# Side-chain changes in a minibinder against a DUF6869 domain-containing protein

The target is a DUF6869 domain-containing protein from Falsigemmobacter.

Target sequence: MSSVIPRTLVATVLGVAPEALPPGDLPVGRLAARLLTFLSESFASEGASPHPEAWTFALYGTLVSDHPELALATLLEMTAQITRFEEAELIASGPLDEFLNAGSAPALLPRIEAAAQASPRFAFLLSGVSPEGSAGTPFWKAIRALGAAAPEPDDLEG

Starting binder sequence: MKTRREAIEETYRQAREHFEREMRRLDEAIERFREGASTPELEKALRRIKILYIAVRSYIQLMERR

Computed backbone of the complex, before any changes:
Amino acid sequence: MSSVIPRTLVATVLGVAPEALPPGDLPVGRLAARLLTFLSESFASEGASPHPEAWTFALYGTLVSDHPELALATLLEMTAQITRFEEAELIASGPLDEFLNAGSAPALLPRIEAAAQASPRFAFLLSGVSPEGSAGTPFWKAIRALGAAAPEPDDLEG
Amino acid sequence: MKTRREAIEETYRQAREHFEREMRRLDEAIERFREGASTPELEKALRRIKILYIAVRSYIQLMERR
Repeated sequence: MSSVIPRTLVATVLGVAPEALPPGDLPVGRLAARLLTFLSESFASEGASPHPEAWTFALYGTLVSDHPELALATLLEMTAQITRFEEAELIASGPLDEFLNAGSAPALLPRIEAAAQASPRFAFLLSGVSPEGSAGTPFWKAIRALGAAAPEPDDLEG
Repeated sequence: MKTRREAIEETYRQAREHFEREMRRLDEAIERFREGASTPELEKALRRIKILYIAVRSYIQLMERR
């Protein structure tokens, strides 16, 4: 899926006029790369200094609530880009946890299932997320089943 | 269109609600650990809170510098 985030949505998150941003809509792959960079560098530095990509986490939160298919696309791009288990842990405890525990996620279960079947790495990440509420819902039973079948990736370091 | 100040204020409101949820999840993980659960669930709860803290702090710092 070749997806973009509207320039106007990015402008709203940053609190600027759209004209202050570079021209064009934001490709999901670029958001994914910048969000992953933010998480990795900020977690390593424990937030010691402001990070120029901090806006990406705020934008991602808006996608979870208002554009959940774009949030999922962003998650899948991040999953494809990681190289280390530490990065997998950050996705699972951060943006993936936020997505799966959001009210918008159950409607996307067929897409989540298809993605986990196509990506063993994504299925593995699902195993790292715990329900915020009841684990007994049909949604969480399905997520648990997808994660339980996933072997540990052999192409990540650490 | 939101002003920068309004964006910061909305971020504080959303962050407080999110932290309250994560604190409840942490309390549950602590209780399960005291009841004999292994440490990974507690570590995940702590990691979620650290990520949230860093994300909220970093975004507000970014917005305030402009």

All structures here are predicted, and the outcomes are computed from them rather than measured.

## p.Glu22Leu, p.Tyr53Arg, p.Met63Leu and p.Glu64Arg

This variant underperforms the starting design in silico by a wide margin. Originally, binder Glu22 lies near the like charges of target Asp97 and Glu132, binder Met63 rests against target Leu14, and the other two positions make no steady contact. The variant cannot be placed reliably on the target, so its contacts offer no explanation.

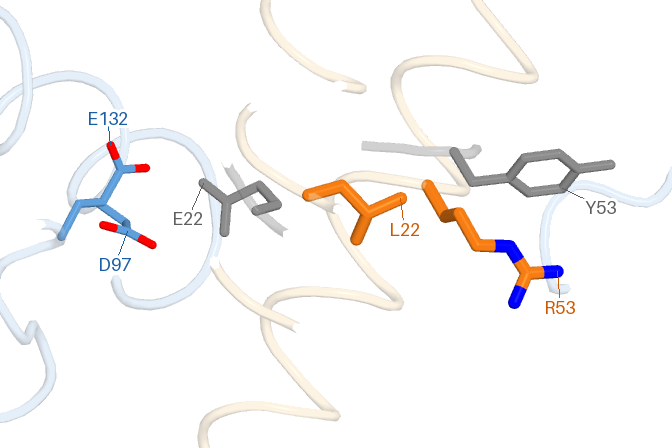
The p.Glu22Leu and p.Tyr53Arg changes, with old side chains gray, new ones orange, and target Asp97 and Glu132 blue. In every panel, a dashed line is a polar contact in that particular model; the discussion ignores those that don't recur across predictions.

## p.Ala15Phe, p.Arg16Ala, p.Lys44Arg and p.Ala55Gly

Together these changes bring a predicted gain and become the running best. On the binder's first helix, Phe15 reaches target Phe57 and Ala58, where alanine had no steady contact. On the second, Gly55 only grazes target Phe38 and Phe57, and Arg44 loosens the contact with target Gly128. Binder position 16 remains unengaged. The added aromatic packing plausibly outweighs what is lost, although no change is tested alone.

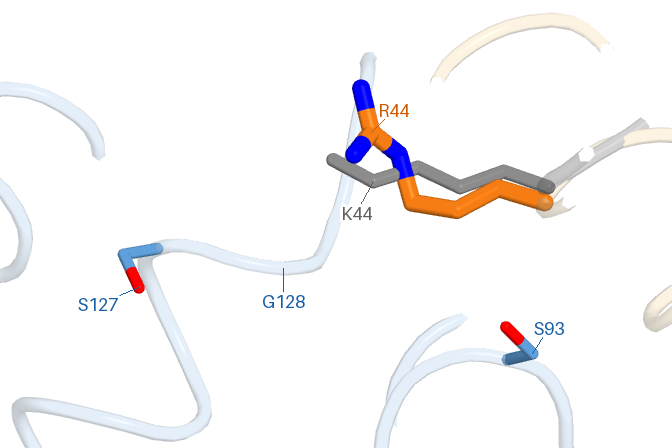
The p.Lys44Arg change with target Ser93, Ser127 and Gly128.

## p.Ile8Leu, p.Arg48Lys and p.Ile51Glu

A large predicted loss follows, with no dependable binding pose. In the running best, Ile8 is peripheral, Arg48 lies against target Ser93 and Asp97, and Ile51 nestles among target Phe43, Leu90, Ser93 and Gly94. Burying a carboxylate in that partly hydrophobic site is the likeliest cost.

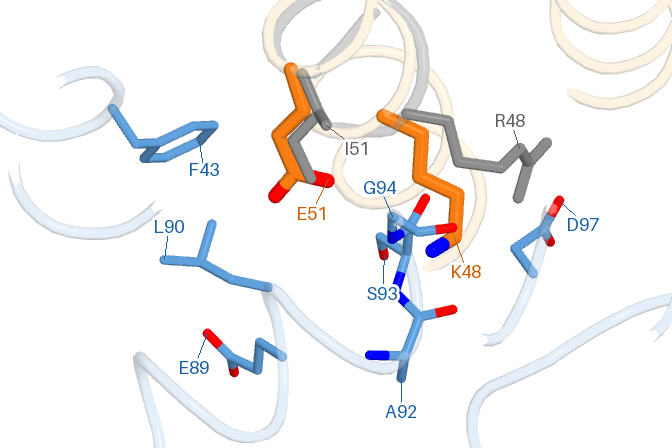
The p.Ile51Glu and p.Arg48Lys changes overlaid on the earlier pose, with target Phe43, Leu90, Ser93 and Asp97.

## p.His18Tyr and p.Arg25Ala

This variant is expected to be a much weaker binder than the running best. Binder Tyr18 keeps histidine's contact with target Glu98, but Ala25 gives up arginine's salt bridges to target Asp97 and Glu132 and its hydrogen bond to the target Ser130 backbone. The pose shifts, suggesting that Arg25 anchors the first helix.

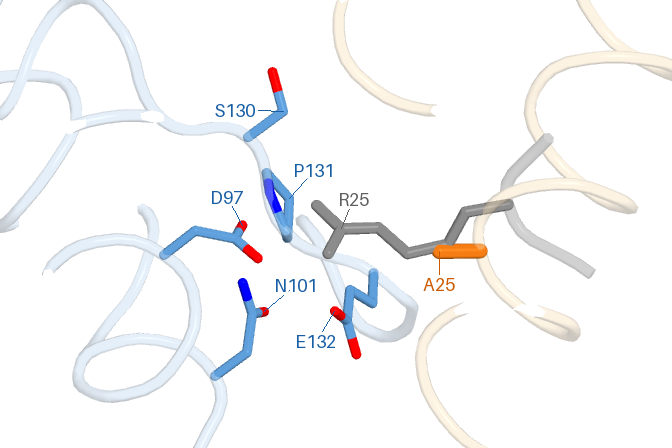
The p.Arg25Ala change with target Asp97, Ser130 and Glu132.

## p.Lys50Trp, p.Ile54Ser, p.Gly55Met and p.Ser58Phe

In silico, this combination falls far below the running best. The original residues line the binder's second helix, facing target Phe38, Ser42, Phe43 and Phe57. Three bulkier side chains may crowd this surface while serine removes hydrophobic packing, but no reliable pose is available to confirm it.

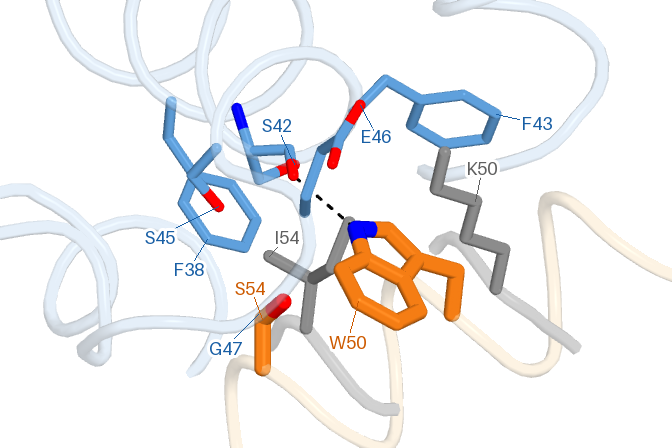
The p.Lys50Trp and p.Ile54Ser changes with target Phe38, Ser42 and Phe43.

## p.Thr11Gln, p.Arg25Tyr, p.Arg44Ser and p.Gly55Phe

The predicted loss is large, and the binder's placement becomes uncertain. Binder Thr11 and Arg44 have only glancing contacts to lose. More probably, tyrosine cannot replace the salt bridges of binder Arg25, and phenylalanine at position 55 finds too little room beside target Phe38 and Phe57.

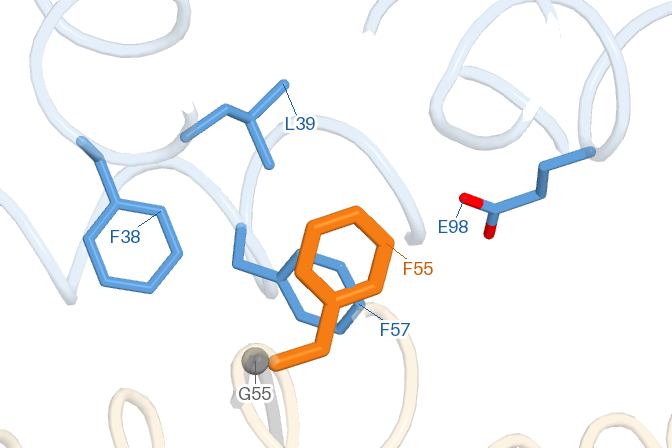
The p.Gly55Phe change overlaid on the earlier pose, with target Phe38, Leu39, Phe57 and Glu98.

## p.Arg47Tyr and p.Ile54Leu

Weaker binding is expected from this pair. Binder Tyr47 still lies against target Phe43 and Glu89 but lacks the charge for arginine's salt bridge to Glu89. Binder Leu54 trades contact with target Phe38 for Glu46. Salt bridges appear elsewhere, apparently without compensating.

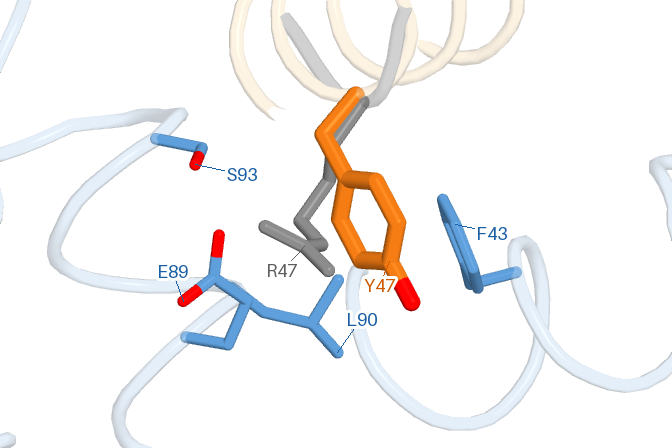
The p.Arg47Tyr change with target Phe43, Glu89, Leu90 and Ser93.

## p.Glu22His, p.Arg25Lys and p.Gly55Lys

The variant heavily underperforms the running best in silico. Its local contacts look reasonable: binder His22 removes a repulsion, Lys25 retains the salt bridge to target Asp97 though not to Glu132, and Lys55 pairs with target Glu98. However, the pose shifts and binder Phe15 leaves target Phe57, which Lys55 now contacts. A long side chain at position 55 may displace the binder.

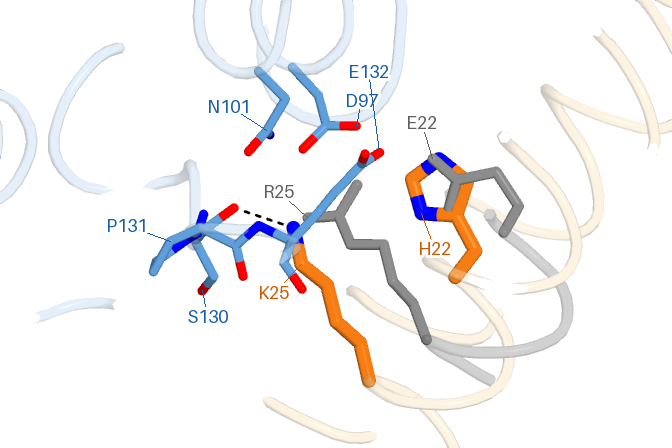
The p.Arg25Lys and p.Glu22His changes with target Asp97, Ser130 and Glu132.

## p.Arg25Ser, p.Lys50Leu and p.Val56Leu

Much weaker binding is predicted here. Binder Ser25 merely brushes target Glu132, losing arginine's polar network. Binder Leu50 stays against target Phe43 but cannot hydrogen-bond to its backbone, and Leu56 makes no steady contact. The resemblance to the Ala25 variant again points to a need for arginine's reach and charge.

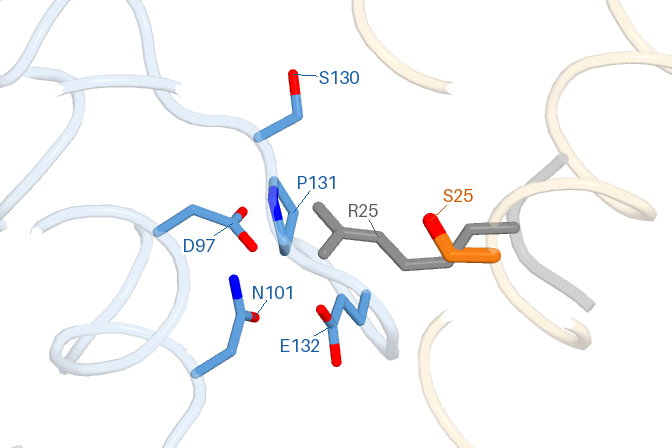
The p.Arg25Ser change with target Asp97, Ser130 and Glu132.

## p.Thr11Met and p.Arg48Asp

These changes produce a large predicted loss and leave no trustworthy pose. Aspartate replaces binder Arg48 beside target Asp97, where a negative charge would probably be repelled. Binder Thr11 only skims target Ala58 and Thr62, though the larger methionine could also contribute.

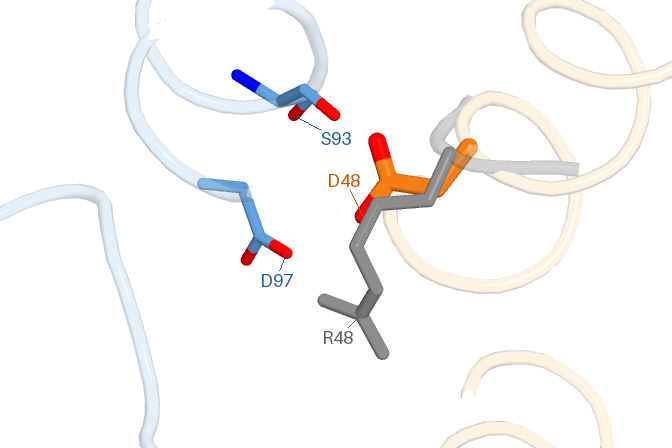
The p.Arg48Asp change overlaid on the earlier pose, with target Ser93 and Asp97.

## p.Arg21Gln and p.Tyr59Phe

This pair underperforms the running best in silico. Binder Gln21 reduces a salt bridge with target Glu132 to a hydrogen bond. Binder Phe59 meets target Leu14 and Ala58 but, lacking tyrosine's hydroxyl, loses the hydrogen bond to the target Val13 backbone. Either polar loss could account for the result.

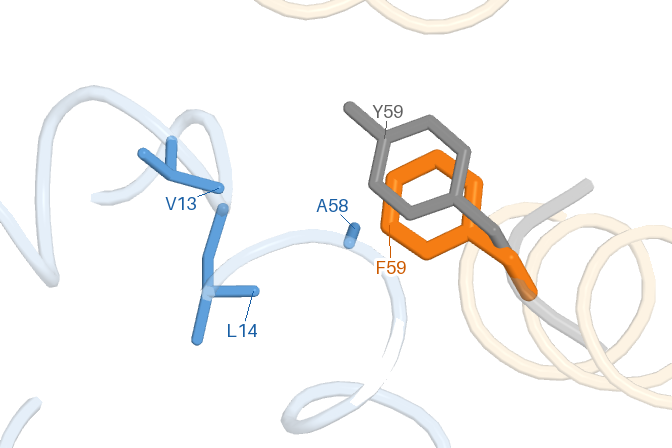
The p.Tyr59Phe change with target Val13, Leu14 and Ala58.

## p.Ser58His and p.Gln61Ala

The variant is expected to be a stronger binder and becomes the running best. Where binder Ser58 contacts only target Phe38, histidine also reaches target Ser42, Pro50 and His51, hydrogen-bonding to the His51 backbone. Binder Ala61 preserves the contact with target Pro50. A polar ring filling space beside this loop is the probable benefit, although the two changes are not separated.

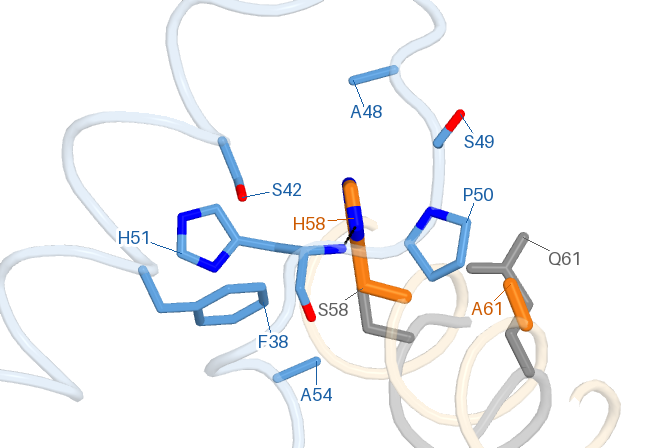
The p.Ser58His and p.Gln61Ala changes with target Phe38, Ser42, Pro50 and His51.

## p.Thr39Glu and p.Arg65Ser

Predicted binding is essentially unchanged, and neither change is kept. Binder position 39 has no steady target contact in either form. Near the binder's C terminus, Ser65 loosens the contact with target Pro50, which seems to matter little.

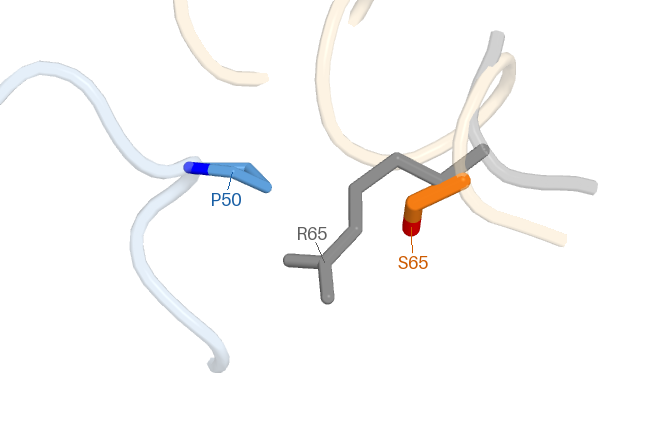
The p.Arg65Ser change with target Pro50.

## p.Thr3Ile, p.Arg4Glu and p.Leu62Met

In silico, this variant roughly matches the running best, which is retained. Binder Glu4 adds contact with target Val16 and a hydrogen bond to the target Ala17 backbone, while Ile3 loses a faint touch on target Gly15. Binder Met62 keeps target Trp55 but loses Ala54. These peripheral exchanges may be minor or may cancel.

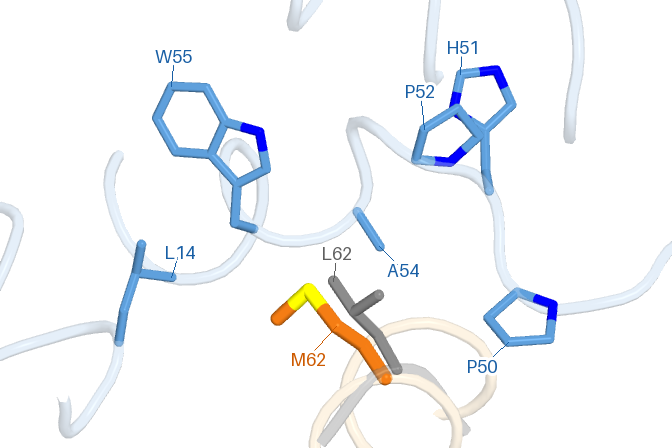
The p.Leu62Met change with target Leu14, Pro50, Ala54 and Trp55.

## p.Ala7Leu, p.His18Arg and p.Glu22Lys

This combination outperforms the running best in silico and replaces it. Binder Arg18 turns a simple contact with target Glu98 into a salt bridge. Binder Lys22 pairs with target Asp97 and Glu98, where glutamate had faced a like charge. Leu7, like the alanine before it, only grazes the target, so better charge complementarity is the likely explanation.

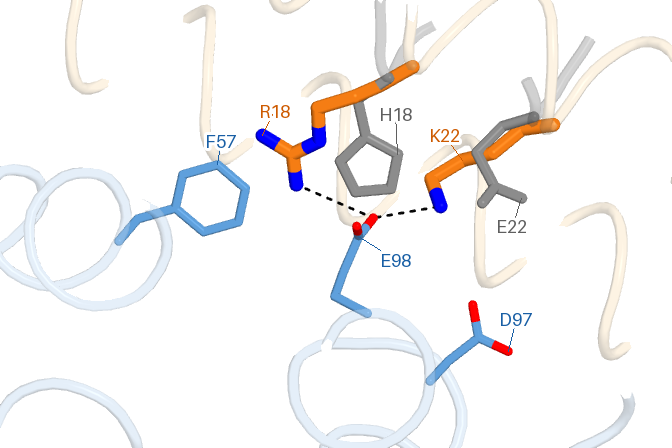
The p.His18Arg and p.Glu22Lys changes with target Phe57, Asp97 and Glu98.

## p.Ala37Gly, p.Glu43Arg and p.Val56Ala

The result is a large predicted loss, which the direct contacts do not explain. Binder positions 37 and 43 make no steady target contact, and position 56 brushes target Phe57 before and after. Binder His58 loses its hydrogen bond to target His51, perhaps reflecting an indirect effect on how the helices sit.

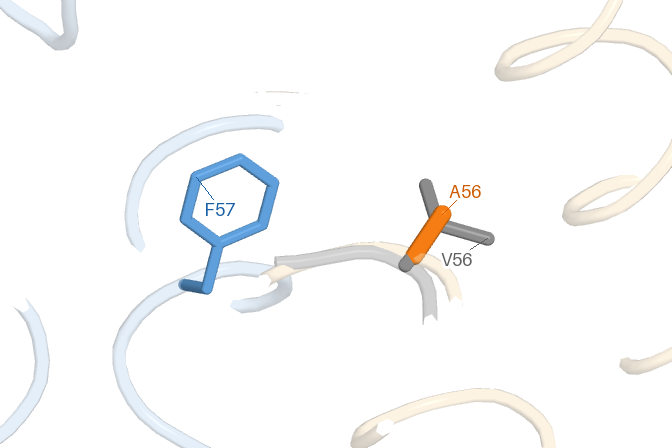
The p.Val56Ala change with target Phe57.

## The resulting design and what the target favors

The overall best is the variant that adds p.Ala7Leu, p.His18Arg and p.Glu22Lys. It also carries p.Ala15Phe, p.Arg16Ala, p.Lys44Arg, p.Ala55Gly, p.Ser58His and p.Gln61Ala. Its interface is confidently modelled, and it is expected to be a much stronger binder than the starting design.

Final binder sequence: MKTRRELIEETYRQFAERFERKMRRLDEAIERFREGASTPELERALRRIKILYIGVRHYIALMERR

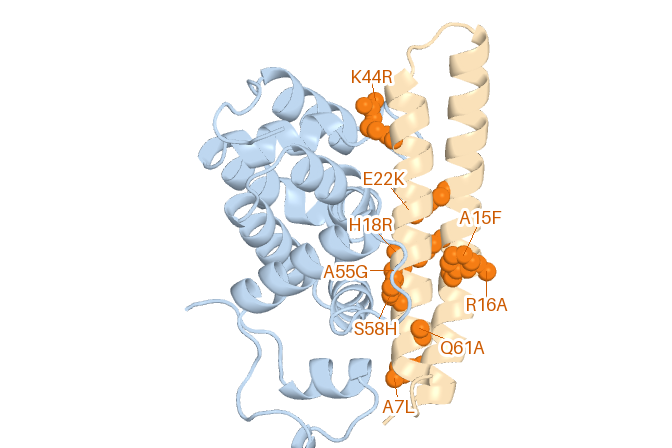
The whole final complex, with the target pale blue, the binder pale orange, and side chains that differ from the start as orange spheres.

The predictions favor a positively charged face on the binder's first helix, with Arg18, Arg21, Lys22 and Arg25 meeting target Asp97, Glu98 and Glu132. Every variant replacing Arg25 fares much worse, even with lysine. Phe15 on the same helix also accompanies a gain.

On the binder's second helix, they favor hydrophobic Ile51 and Ile54 against target Phe43, flanked by Arg47 and Arg48 near target Glu89 and Asp97. Binder Lys50, His58 and Tyr59 each combine packing with a hydrogen bond to the target backbone, and position 55 appears best kept small.

The predictions disfavor acidic residues at binder positions 22, 48 and 51, bulk at 55, and substitutions that preserve packing but sacrifice a salt bridge or hydrogen bond. Because every variant combines changes, these preferences for individual positions remain inferences.